# Sequence changes in a nanobody against an SCP domain-containing protein

The surface covered by the nanobody was formed mainly by two helices of an SCP domain-containing protein from an uncultured bacterium. One helix was rich in acidic residues and also carried an exposed tryptophan; the other offered a lysine, a tyrosine and small polar residues. The structures and the binding outcomes alike were computed predictions, not measurements.

Target sequence: MKLKSFLFLFAISLLFFSRTSASYDISVIQQNWLGWTNEVRENAWVKNLIVNENLNSTALSWSEYSKTKWHIDHKRPWQKAYYDFKKITNWFSSKWVSFKKVKANTFSESIGWNNYRCTKEDCTQDISKAVYKTFEMYMREKGKKYKPHYNSIMNPLFSQIWVGITLDESKRKYYITVHYWTEVMKK

Starting nanobody sequence: QVQLVESGGGLVQAGDSLRVSCAGSGFFEIAIVYGWFRQAPGKEREFVASIRLTGRINYADSVRGRFTISRDNAESMMYLQMNSLKPEDTAVYYCAASLKYSPDSTGPENYEYWGQGTQVTVSS

Modelled complex:
Amino acid sequence: MKLKSFLFLFAISLLFFSRTSASYDISVIQQNWLGWTNEVRENAWVKNLIVNENLNSTALSWSEYSKTKWHIDHKRPWQKAYYDFKKITNWFSSKWVSFKKVKANTFSESIGWNNYRCTKEDCTQDISKAVYKTFEMYMREKGKKYKPHYNSIMNPLFSQIWVGITLDESKRKYYITVHYWTEVMKK
Amino acid sequence: QVQLVESGGGLVQAGDSLRVSCAGSGFFEIAIVYGWFRQAPGKEREFVASIRLTGRINYADSVRGRFTISRDNAESMMYLQMNSLKPEDTAVYYCAASLKYSPDSTGPENYEYWGQGTQVTVSS
Repeated sequence: MKLKSFLFLFAISLLFFSRTSASYDISVIQQNWLGWTNEVRENAWVKNLIVNENLNSTALSWSEYSKTKWHIDHKRPWQKAYYDFKKITNWFSSKWVSFKKVKANTFSESIGWNNYRCTKEDCTQDISKAVYKTFEMYMREKGKKYKPHYNSIMNPLFSQIWVGITLDESKRKYYITVHYWTEVMKK
Repeated sequence: QVQLVESGGGLVQAGDSLRVSCAGSGFFEIAIVYGWFRQAPGKEREFVASIRLTGRINYADSVRGRFTISRDNAESMMYLQMNSLKPEDTAVYYCAASLKYSPDSTGPENYEYWGQGTQVTVSS
């Protein structure tokens, strides 16, 4: 009961740790955001957005940065203004992304965070449900004077989208960054 | 996993009405589209009706004007009200759902989740 019992208990403990660790598929959650976005756009006769996988790095990198700061902010490091397109596009260039033409309507960034609960070992759908609350909150801006997130979702000039999602599993918290573009050039 | 359960099937006579229901899981409100399909013996599964997240509805031509689809997100229920039933409506009726976007709501390949079906039989 000696070494075999100890190894058995250790193996059970490892299995329990594996069962208490939530699993998830971020790509499913990203596809859900795209799906909700294109559903409301098509219903309003606005063209669908497409994901450009070569440009995935910007939205994910910012959601990862937000996690390290335990905070969401549009400000890039050394930026003084709250929303500075020039510094944001320079930051994009450092992530190997450039724009054909940079104007106020070239790009938009939506950021957020919320808590989630896992009710199953595969937590993907629970996280998607939590992320939907952010999407729904953005869409509820429709009837308001100040509606920047709704305007980004519905902007007819945008053609491409990136959804960066990062989890802090210990806190059951997600960070999301959504980038919208009119047109993205290859570097 | 999303689970869909149909109910309300039965045997009725031509000209009767019947309402079938679809109970969804706790993810019902985030689905892009819900659909009803039916399959008669020896035939392929065919589209009946769909209702999207935005409330947009589509009907197969064979049921338009007789069937009404509706969606109650608060109760996590979808319904199909079937009026003026014909023997040709005899089939197993399936509810289906997708969390992924597709512009086509009529193809069964565009739906990820399916109920087990409920039998509707319309006698002459």

Both chains were numbered sequentially as shown. In the starting model, CDR1 of the nanobody lay across both helices: its Glu29 formed a salt bridge with target Lys129, Ile30 packed on target Trp36, Ser128 and Tyr132, and Ile32 packed on target Gly35, Trp36 and Glu39. Arg52 and Arg56 in CDR2 paired with target Glu39 and Glu42, and Thr54 hydrogen-bonded to target Glu39 and Asn43. Tyr101 in CDR3 packed along the acidic helix and reached target Asn48 in a loop. Each mutant below was compared with the parent sequence, meaning the best design at that point.

## 1. Ile32Leu + Tyr101Asn + Tyr113Glu

Relative to the parent sequence, Ile32Leu + Tyr101Asn + Tyr113Glu was predicted to weaken the association with the target markedly, and the parent was kept. Ile32 and Tyr101 had both packed on the acidic helix, while Tyr113, in CDR3, had only grazed target Gln125. The mutant's pose was too uncertain to read new contacts. Loss of the Tyr101 aromatic ring may have contributed, but the three changes could not be separated.

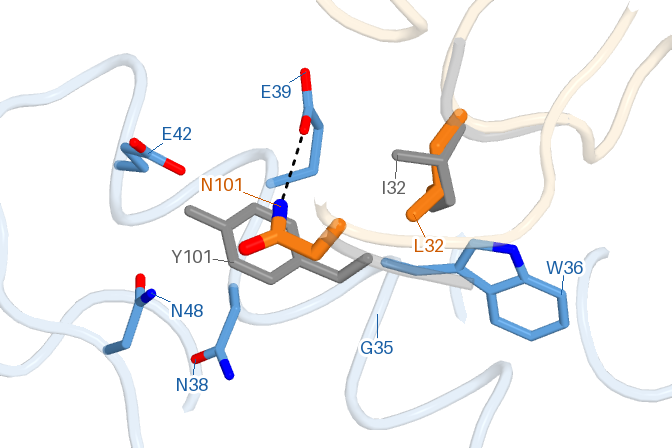
Close-up of Ile32Leu and Tyr101Asn, with the old side chains gray, the new ones orange and target residues Gly35, Trp36, Asn38, Glu39, Glu42 and Asn48 blue. Each close-up shows one of several predicted models, with close polar atoms joined by dashes; the description keeps to bonds found in a majority of the models.

## 2. Ile32Asn + Leu99Asn

Following Ile32Asn + Leu99Asn, predicted binding to the target was greatly reduced, so the parent sequence stood. Ile32 had packed on target Gly35, Trp36 and Glu39; Leu99, in CDR3, had made only marginal contact with target Asn32 and Gln125. Again the model gave no reliable placement. Both changes replaced a hydrophobic side chain with a polar one, which probably suited the area beside Trp36 poorly.

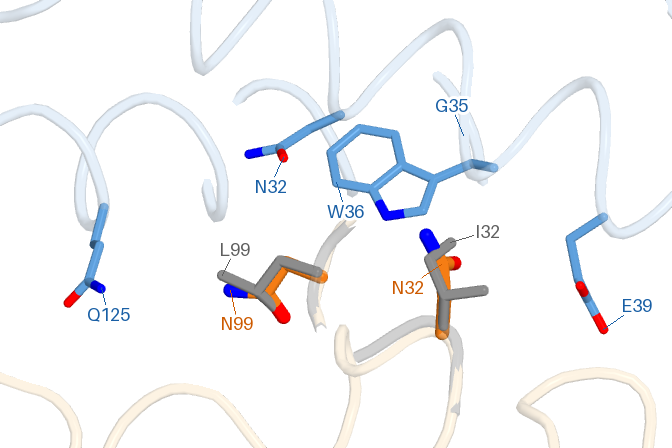
Close-up of Ile32Asn and Leu99Asn, laid onto the pose of the earlier design, with target residues Asn32, Gly35, Trp36, Glu39 and Gln125.

## 3. Glu29Tyr + Arg56Lys + Tyr101Asn

The Glu29Tyr + Arg56Lys + Tyr101Asn mutant was set against the parent sequence, and its predicted binding to the target was found to be inferior. The parent was retained. Tyr29 packed on target Gln125 in place of the salt bridge with Lys129, and Lys56 hydrogen-bonded to target Asn43 instead of pairing with Glu42. Asn101 kept hydrogen bonds to target Glu39 and Glu42 but packed only on Asn38. The loss of two salt bridges and an aromatic ring plausibly outweighed the new contacts, though no single change could be blamed.

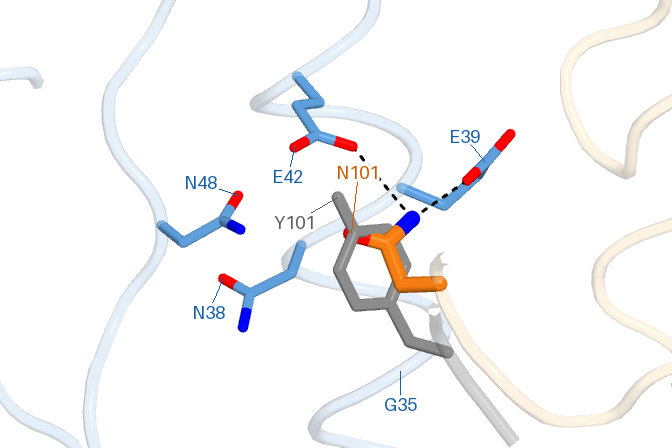
Close-up of Tyr101Asn, with target residues Gly35, Asn38, Glu39, Glu42 and Asn48.

## 4. Ile30Val + Arg52Gln

Relative to the parent sequence, Ile30Val + Arg52Gln was predicted to weaken the association with the target markedly, and it was not carried forward. Ile30 had packed on target Trp36, Ser128 and Tyr132, with its backbone hydrogen-bonded to Trp36. Arg52 had formed a salt bridge with target Glu39. No dependable pose was available for the mutant, but glutamine is uncharged and could not have replaced that salt bridge. The part played by Ile30Val remained unresolved.

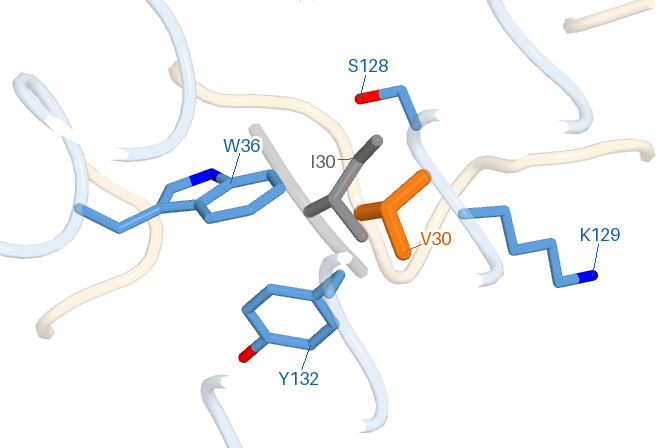
Close-up of Ile30Val, with target residues Trp36, Ser128, Lys129 and Tyr132.

## 5. Pro103Arg

Following Pro103Arg, predicted binding to the target was enhanced, and this mutant became the new parent sequence. Pro103, in CDR3, had only skimmed target Glu42. Arg103 packed on that residue and formed a salt bridge with it, while Tyr101 gave up its own hydrogen bond to Glu42. As this was a single change, the gain could be assigned to it, and the likely reason was the pairing of opposite charges.

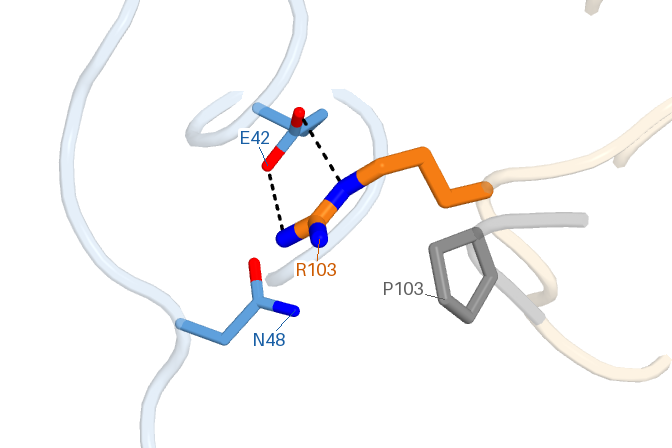
Close-up of Pro103Arg, with target residues Glu42 and Asn48.

## 6. Ile32Leu + Arg52Tyr

The Ile32Leu + Arg52Tyr mutant was set against the parent sequence, and its predicted binding to the target was found to be inferior, leaving the parent in place. Leu32 packed on the same target residues as Ile32: Gly35, Trp36 and Glu39. Tyr52 still packed on target Glu39 but lost the salt bridge. Arg56 gained one with Glu39, and Tyr101 no longer packed on Glu42. The loss of charge at position 52 may have mattered, although the changes came together.

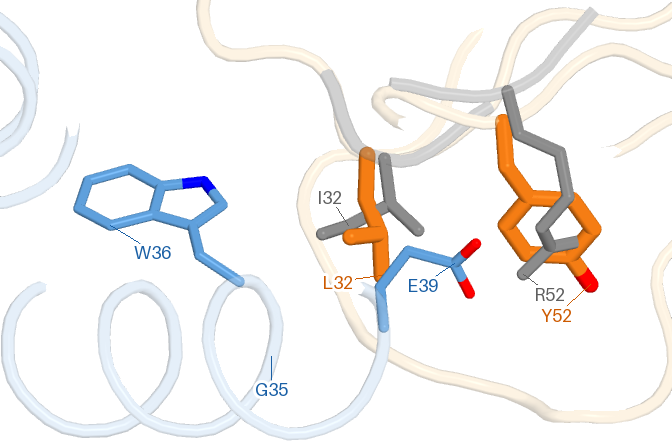
Close-up of Ile32Leu and Arg52Tyr, with target residues Gly35, Trp36 and Glu39.

## 7. Ile30Leu + Leu53Phe

Relative to the parent sequence, Ile30Leu + Leu53Phe was predicted to weaken the association with the target, and the parent was kept. Leu30 lost both the packing and the backbone hydrogen bond to target Trp36, though it still packed on the second helix. In CDR2, Phe53 packed on target Trp36, Glu39 and Val40, whereas Leu53 had packed on Trp36, Glu39 and Tyr132. Poorer engagement of Trp36 by residue 30 was a possible cause, but the two changes were not isolated.

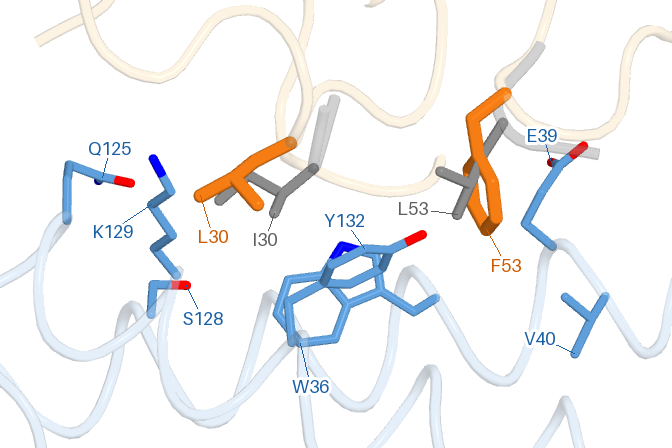
Close-up of Ile30Leu and Leu53Phe, with target residues Trp36, Glu39, Val40, Gln125, Ser128, Lys129 and Tyr132.

## 8. Ile32Val

Following Ile32Val, predicted binding to the target was greatly reduced, so the parent sequence remained. Yet Val32 packed on the same target residues, Gly35, Trp36 and Glu39, and Tyr101 even gained a hydrogen bond to Glu42. The listed contacts therefore did not explain the result. Valine is smaller than isoleucine and may have filled the space less well, but that was only an inference.

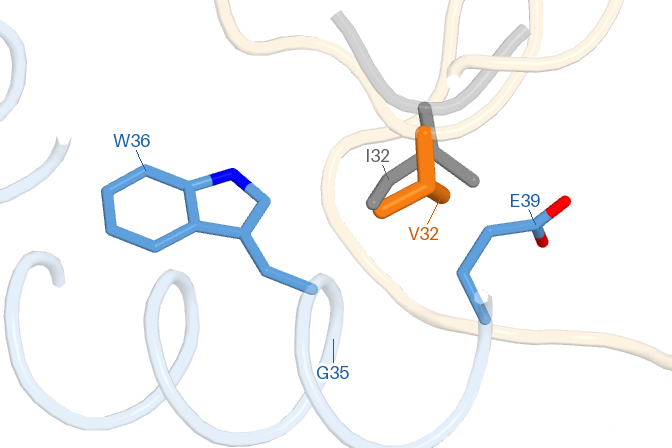
Close-up of Ile32Val, with target residues Gly35, Trp36 and Glu39.

## 9. Glu29Ile

The Glu29Ile mutant was set against the parent sequence, and its predicted binding to the target was found to be inferior; it was set aside. Glu29 had packed on and formed a salt bridge with target Lys129. Ile29 made only slight contact with target Gln125, and neighbouring Phe27 and Ile30 also lost some packing. An uncharged side chain could not pair with the lysine, which probably accounted for much of the loss.

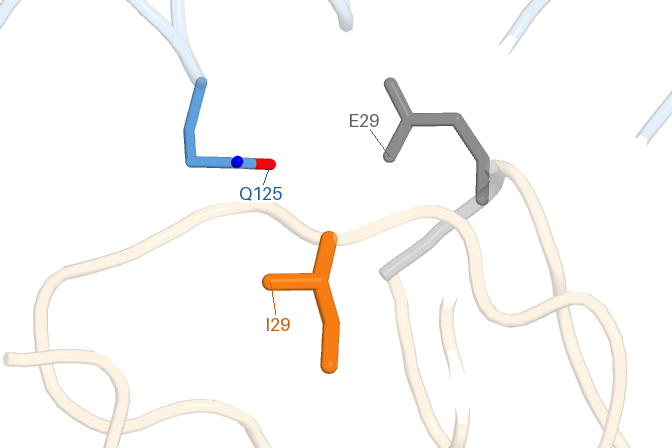
Close-up of Glu29Ile, with the old binder laid onto the new pose and target residue Gln125 shown.

## 10. Phe27Val + Val33Phe + Leu99Phe

Relative to the parent sequence, Phe27Val + Val33Phe + Leu99Phe was predicted to strengthen the association with the target, and all three changes were carried forward. In CDR1, Val27 packed only on target Gln125, where Phe27 had also packed on Asp126 and Lys129. Residue 33 made no steady target contact before or after. The backbone of Phe99 gained a hydrogen bond to target Asn32. That bond may have helped, but the contacts did not show which change was responsible.

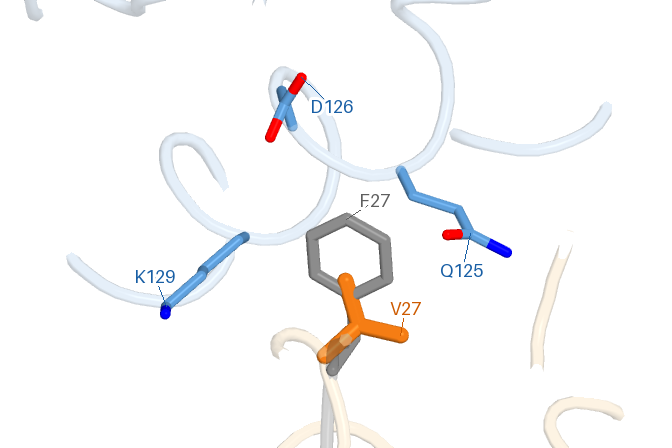
Close-up of Phe27Val, with target residues Gln125, Asp126 and Lys129.

## 11. Thr54Gly

Following Thr54Gly, predicted binding to the target was reduced, and the parent sequence was retained. Thr54, in CDR2, had hydrogen-bonded to target Glu39 and packed on Glu39, Val40 and Asn43. Gly54 left only faint contact with Glu39 and Asn43. Glycine has no side chain with which to restore either interaction, a sufficient explanation for this single change.

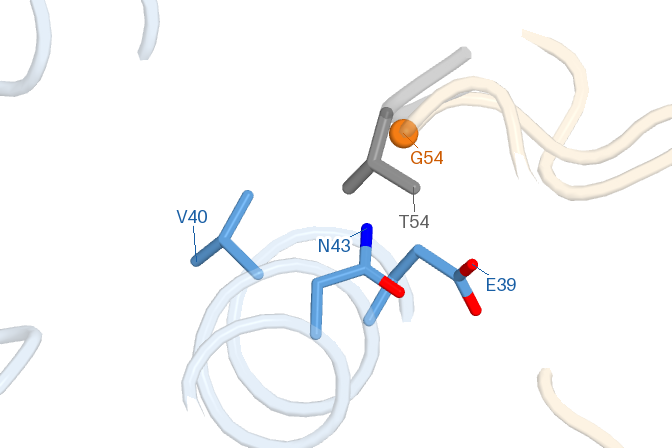
Close-up of Thr54Gly, with target residues Glu39, Val40 and Asn43.

## 12. Tyr34Lys + Tyr101Phe

The Tyr34Lys + Tyr101Phe mutant was set against the parent sequence, and its predicted binding to the target was found to be superior. It became the new parent. Residue 34, in CDR1, had no steady target contact in either form. Phe101 kept the packing on target Asn38, Glu39, Glu42 and Asn48, losing only that on Gly35. The aromatic ring evidently sufficed without the hydroxyl in this model, but the gain could not be divided between the changes.

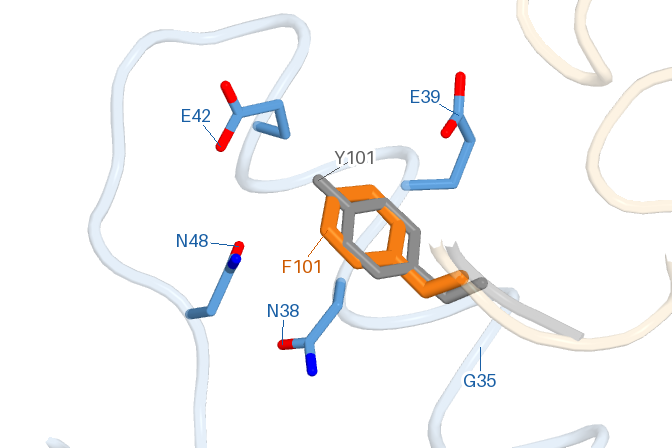
Close-up of Tyr101Phe, with target residues Gly35, Asn38, Glu39, Glu42 and Asn48.

## 13. Leu53Arg

Relative to the parent sequence, Leu53Arg was predicted to weaken the association with the target markedly, and the parent stood. Leu53 had packed on target Trp36, Glu39 and Tyr132. Arg53 kept Tyr132, adding a hydrogen bond, and formed a salt bridge with target Glu136, but lost Trp36 and Glu39. The new charge pairing apparently did not compensate for the lost hydrophobic packing.

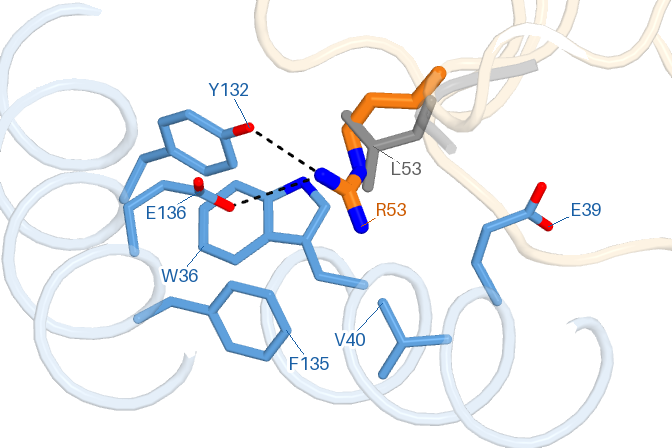
Close-up of Leu53Arg, with target residues Trp36, Glu39, Val40, Tyr132, Phe135 and Glu136.

## 14. Leu53Asn + Phe99Tyr

Following Leu53Asn + Phe99Tyr, predicted binding to the target was greatly reduced, and neither change was kept. Asn53 hydrogen-bonded to target Tyr132 but lost the packing on Trp36, Glu39 and Tyr132. Tyr99 made the same marginal contacts with target Gln31 and Asn32 as Phe99. The contacts therefore pointed towards position 53, where a polar side chain had replaced a hydrophobic one, without proving it.

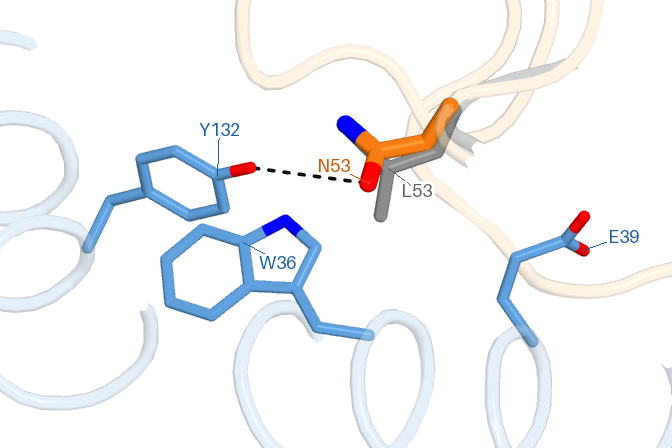
Close-up of Leu53Asn, with target residues Trp36, Glu39 and Tyr132.

## 15. Leu53Ser

The Leu53Ser mutant was set against the parent sequence, and its predicted binding to the target was found to be inferior, so the parent remained. Ser53 retained only a trace of contact with target Glu39, and the packing on Trp36 and Tyr132 disappeared. Serine is small and polar, and probably could not cover these aromatic residues as leucine had.

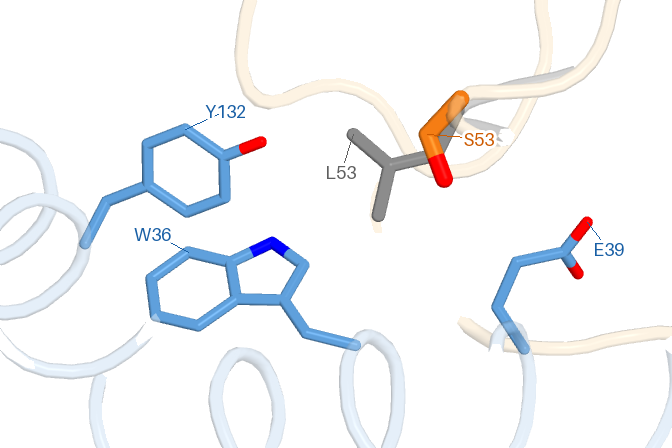
Close-up of Leu53Ser, with target residues Trp36, Glu39 and Tyr132.

## 16. Val27Ile + Ile30Arg + Phe99Asp

Relative to the parent sequence, Val27Ile + Ile30Arg + Phe99Asp was predicted to leave the association with the target essentially unaltered, and the parent was kept. Arg30 preserved the packing and backbone hydrogen bond of Ile30 and added hydrogen bonds to target Gln125 and Ser128. Against this, Ile27 lost steady contact with the target, and Gly26 lost its backbone hydrogen bond to Lys129. The backbone of Asp99 hydrogen-bonded to target Asn32. Gains and losses may have offset one another.

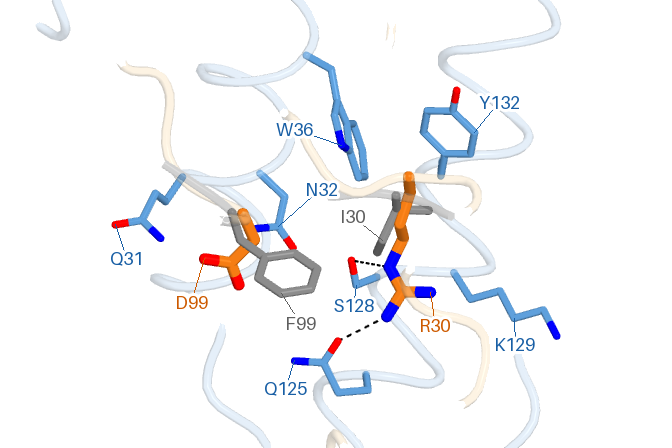
Close-up of Ile30Arg and Phe99Asp, with target residues Gln31, Asn32, Trp36, Gln125, Ser128, Lys129 and Tyr132.

## 17. Phe101Val

Following Phe101Val, predicted binding to the target was greatly reduced, and the parent sequence was retained. Phe101 had packed on target Asn38, Glu39, Glu42 and Asn48; Val101 packed only on Gly35. Thr54 also lost its hydrogen bond to Glu39. Valine lacks the size and the aromatic ring needed to span the same surface, which probably explained the loss.

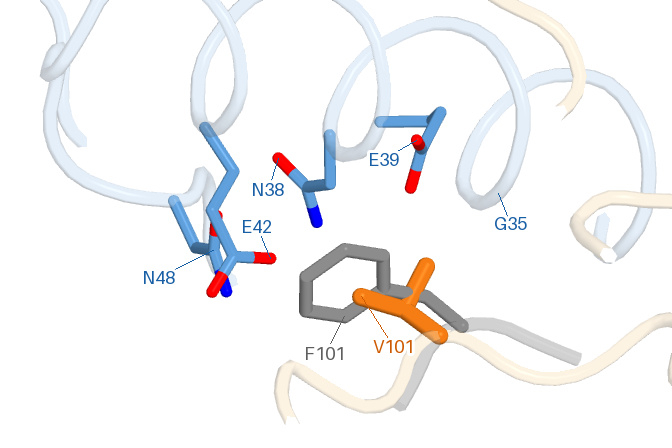
Close-up of Phe101Val, with target residues Gly35, Asn38, Glu39, Glu42 and Asn48.

## The best design

The best design was the mutant from section 12, which combined Phe27Val, Val33Phe, Tyr34Lys, Leu99Phe, Tyr101Phe and Pro103Arg. It was predicted to bind far better than the starting sequence.

Final nanobody sequence: QVQLVESGGGLVQAGDSLRVSCAGSGVFEIAIFKGWFRQAPGKEREFVASIRLTGRINYADSVRGRFTISRDNAESMMYLQMNSLKPEDTAVYYCAASFKFSRDSTGPENYEYWGQGTQVTVSS

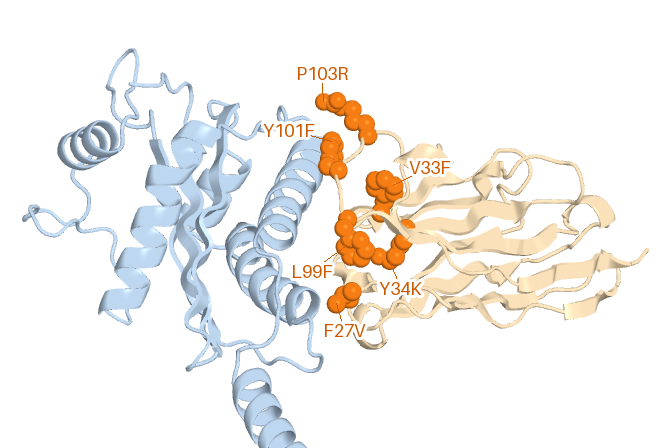
The whole final complex, with the target pale blue, the binder pale orange and the side chains that differ from the start shown as orange spheres.

## What this target favoured in a binder

The predictions favoured charge complementarity at the edges of the interface and hydrophobic packing between them. Arg103 suited target Glu42, and Glu29 suited Lys129; both were supported by single changes. Arg52 opposite Glu39 also appeared valuable, although it was replaced only alongside other residues.

Leucine was the best residue tried at position 53, against target Trp36 and Tyr132: serine and arginine each did worse alone, and asparagine and phenylalanine did worse in combinations. Isoleucine was likewise preferred at position 32, where even valine was costly. Position 30 was less clear, since arginine was tolerated in a combination. Position 101 called for a large aromatic side chain, with phenylalanine acceptable and valine poor, and position 54 needed more than glycine.

The predictions thus advised against putting small or polar residues at position 53, removing the charge at position 29, or assuming that a new salt bridge would repay lost packing. The benefits of the changes at positions 27, 33, 34 and 99 remained unassigned, because they were never tested alone.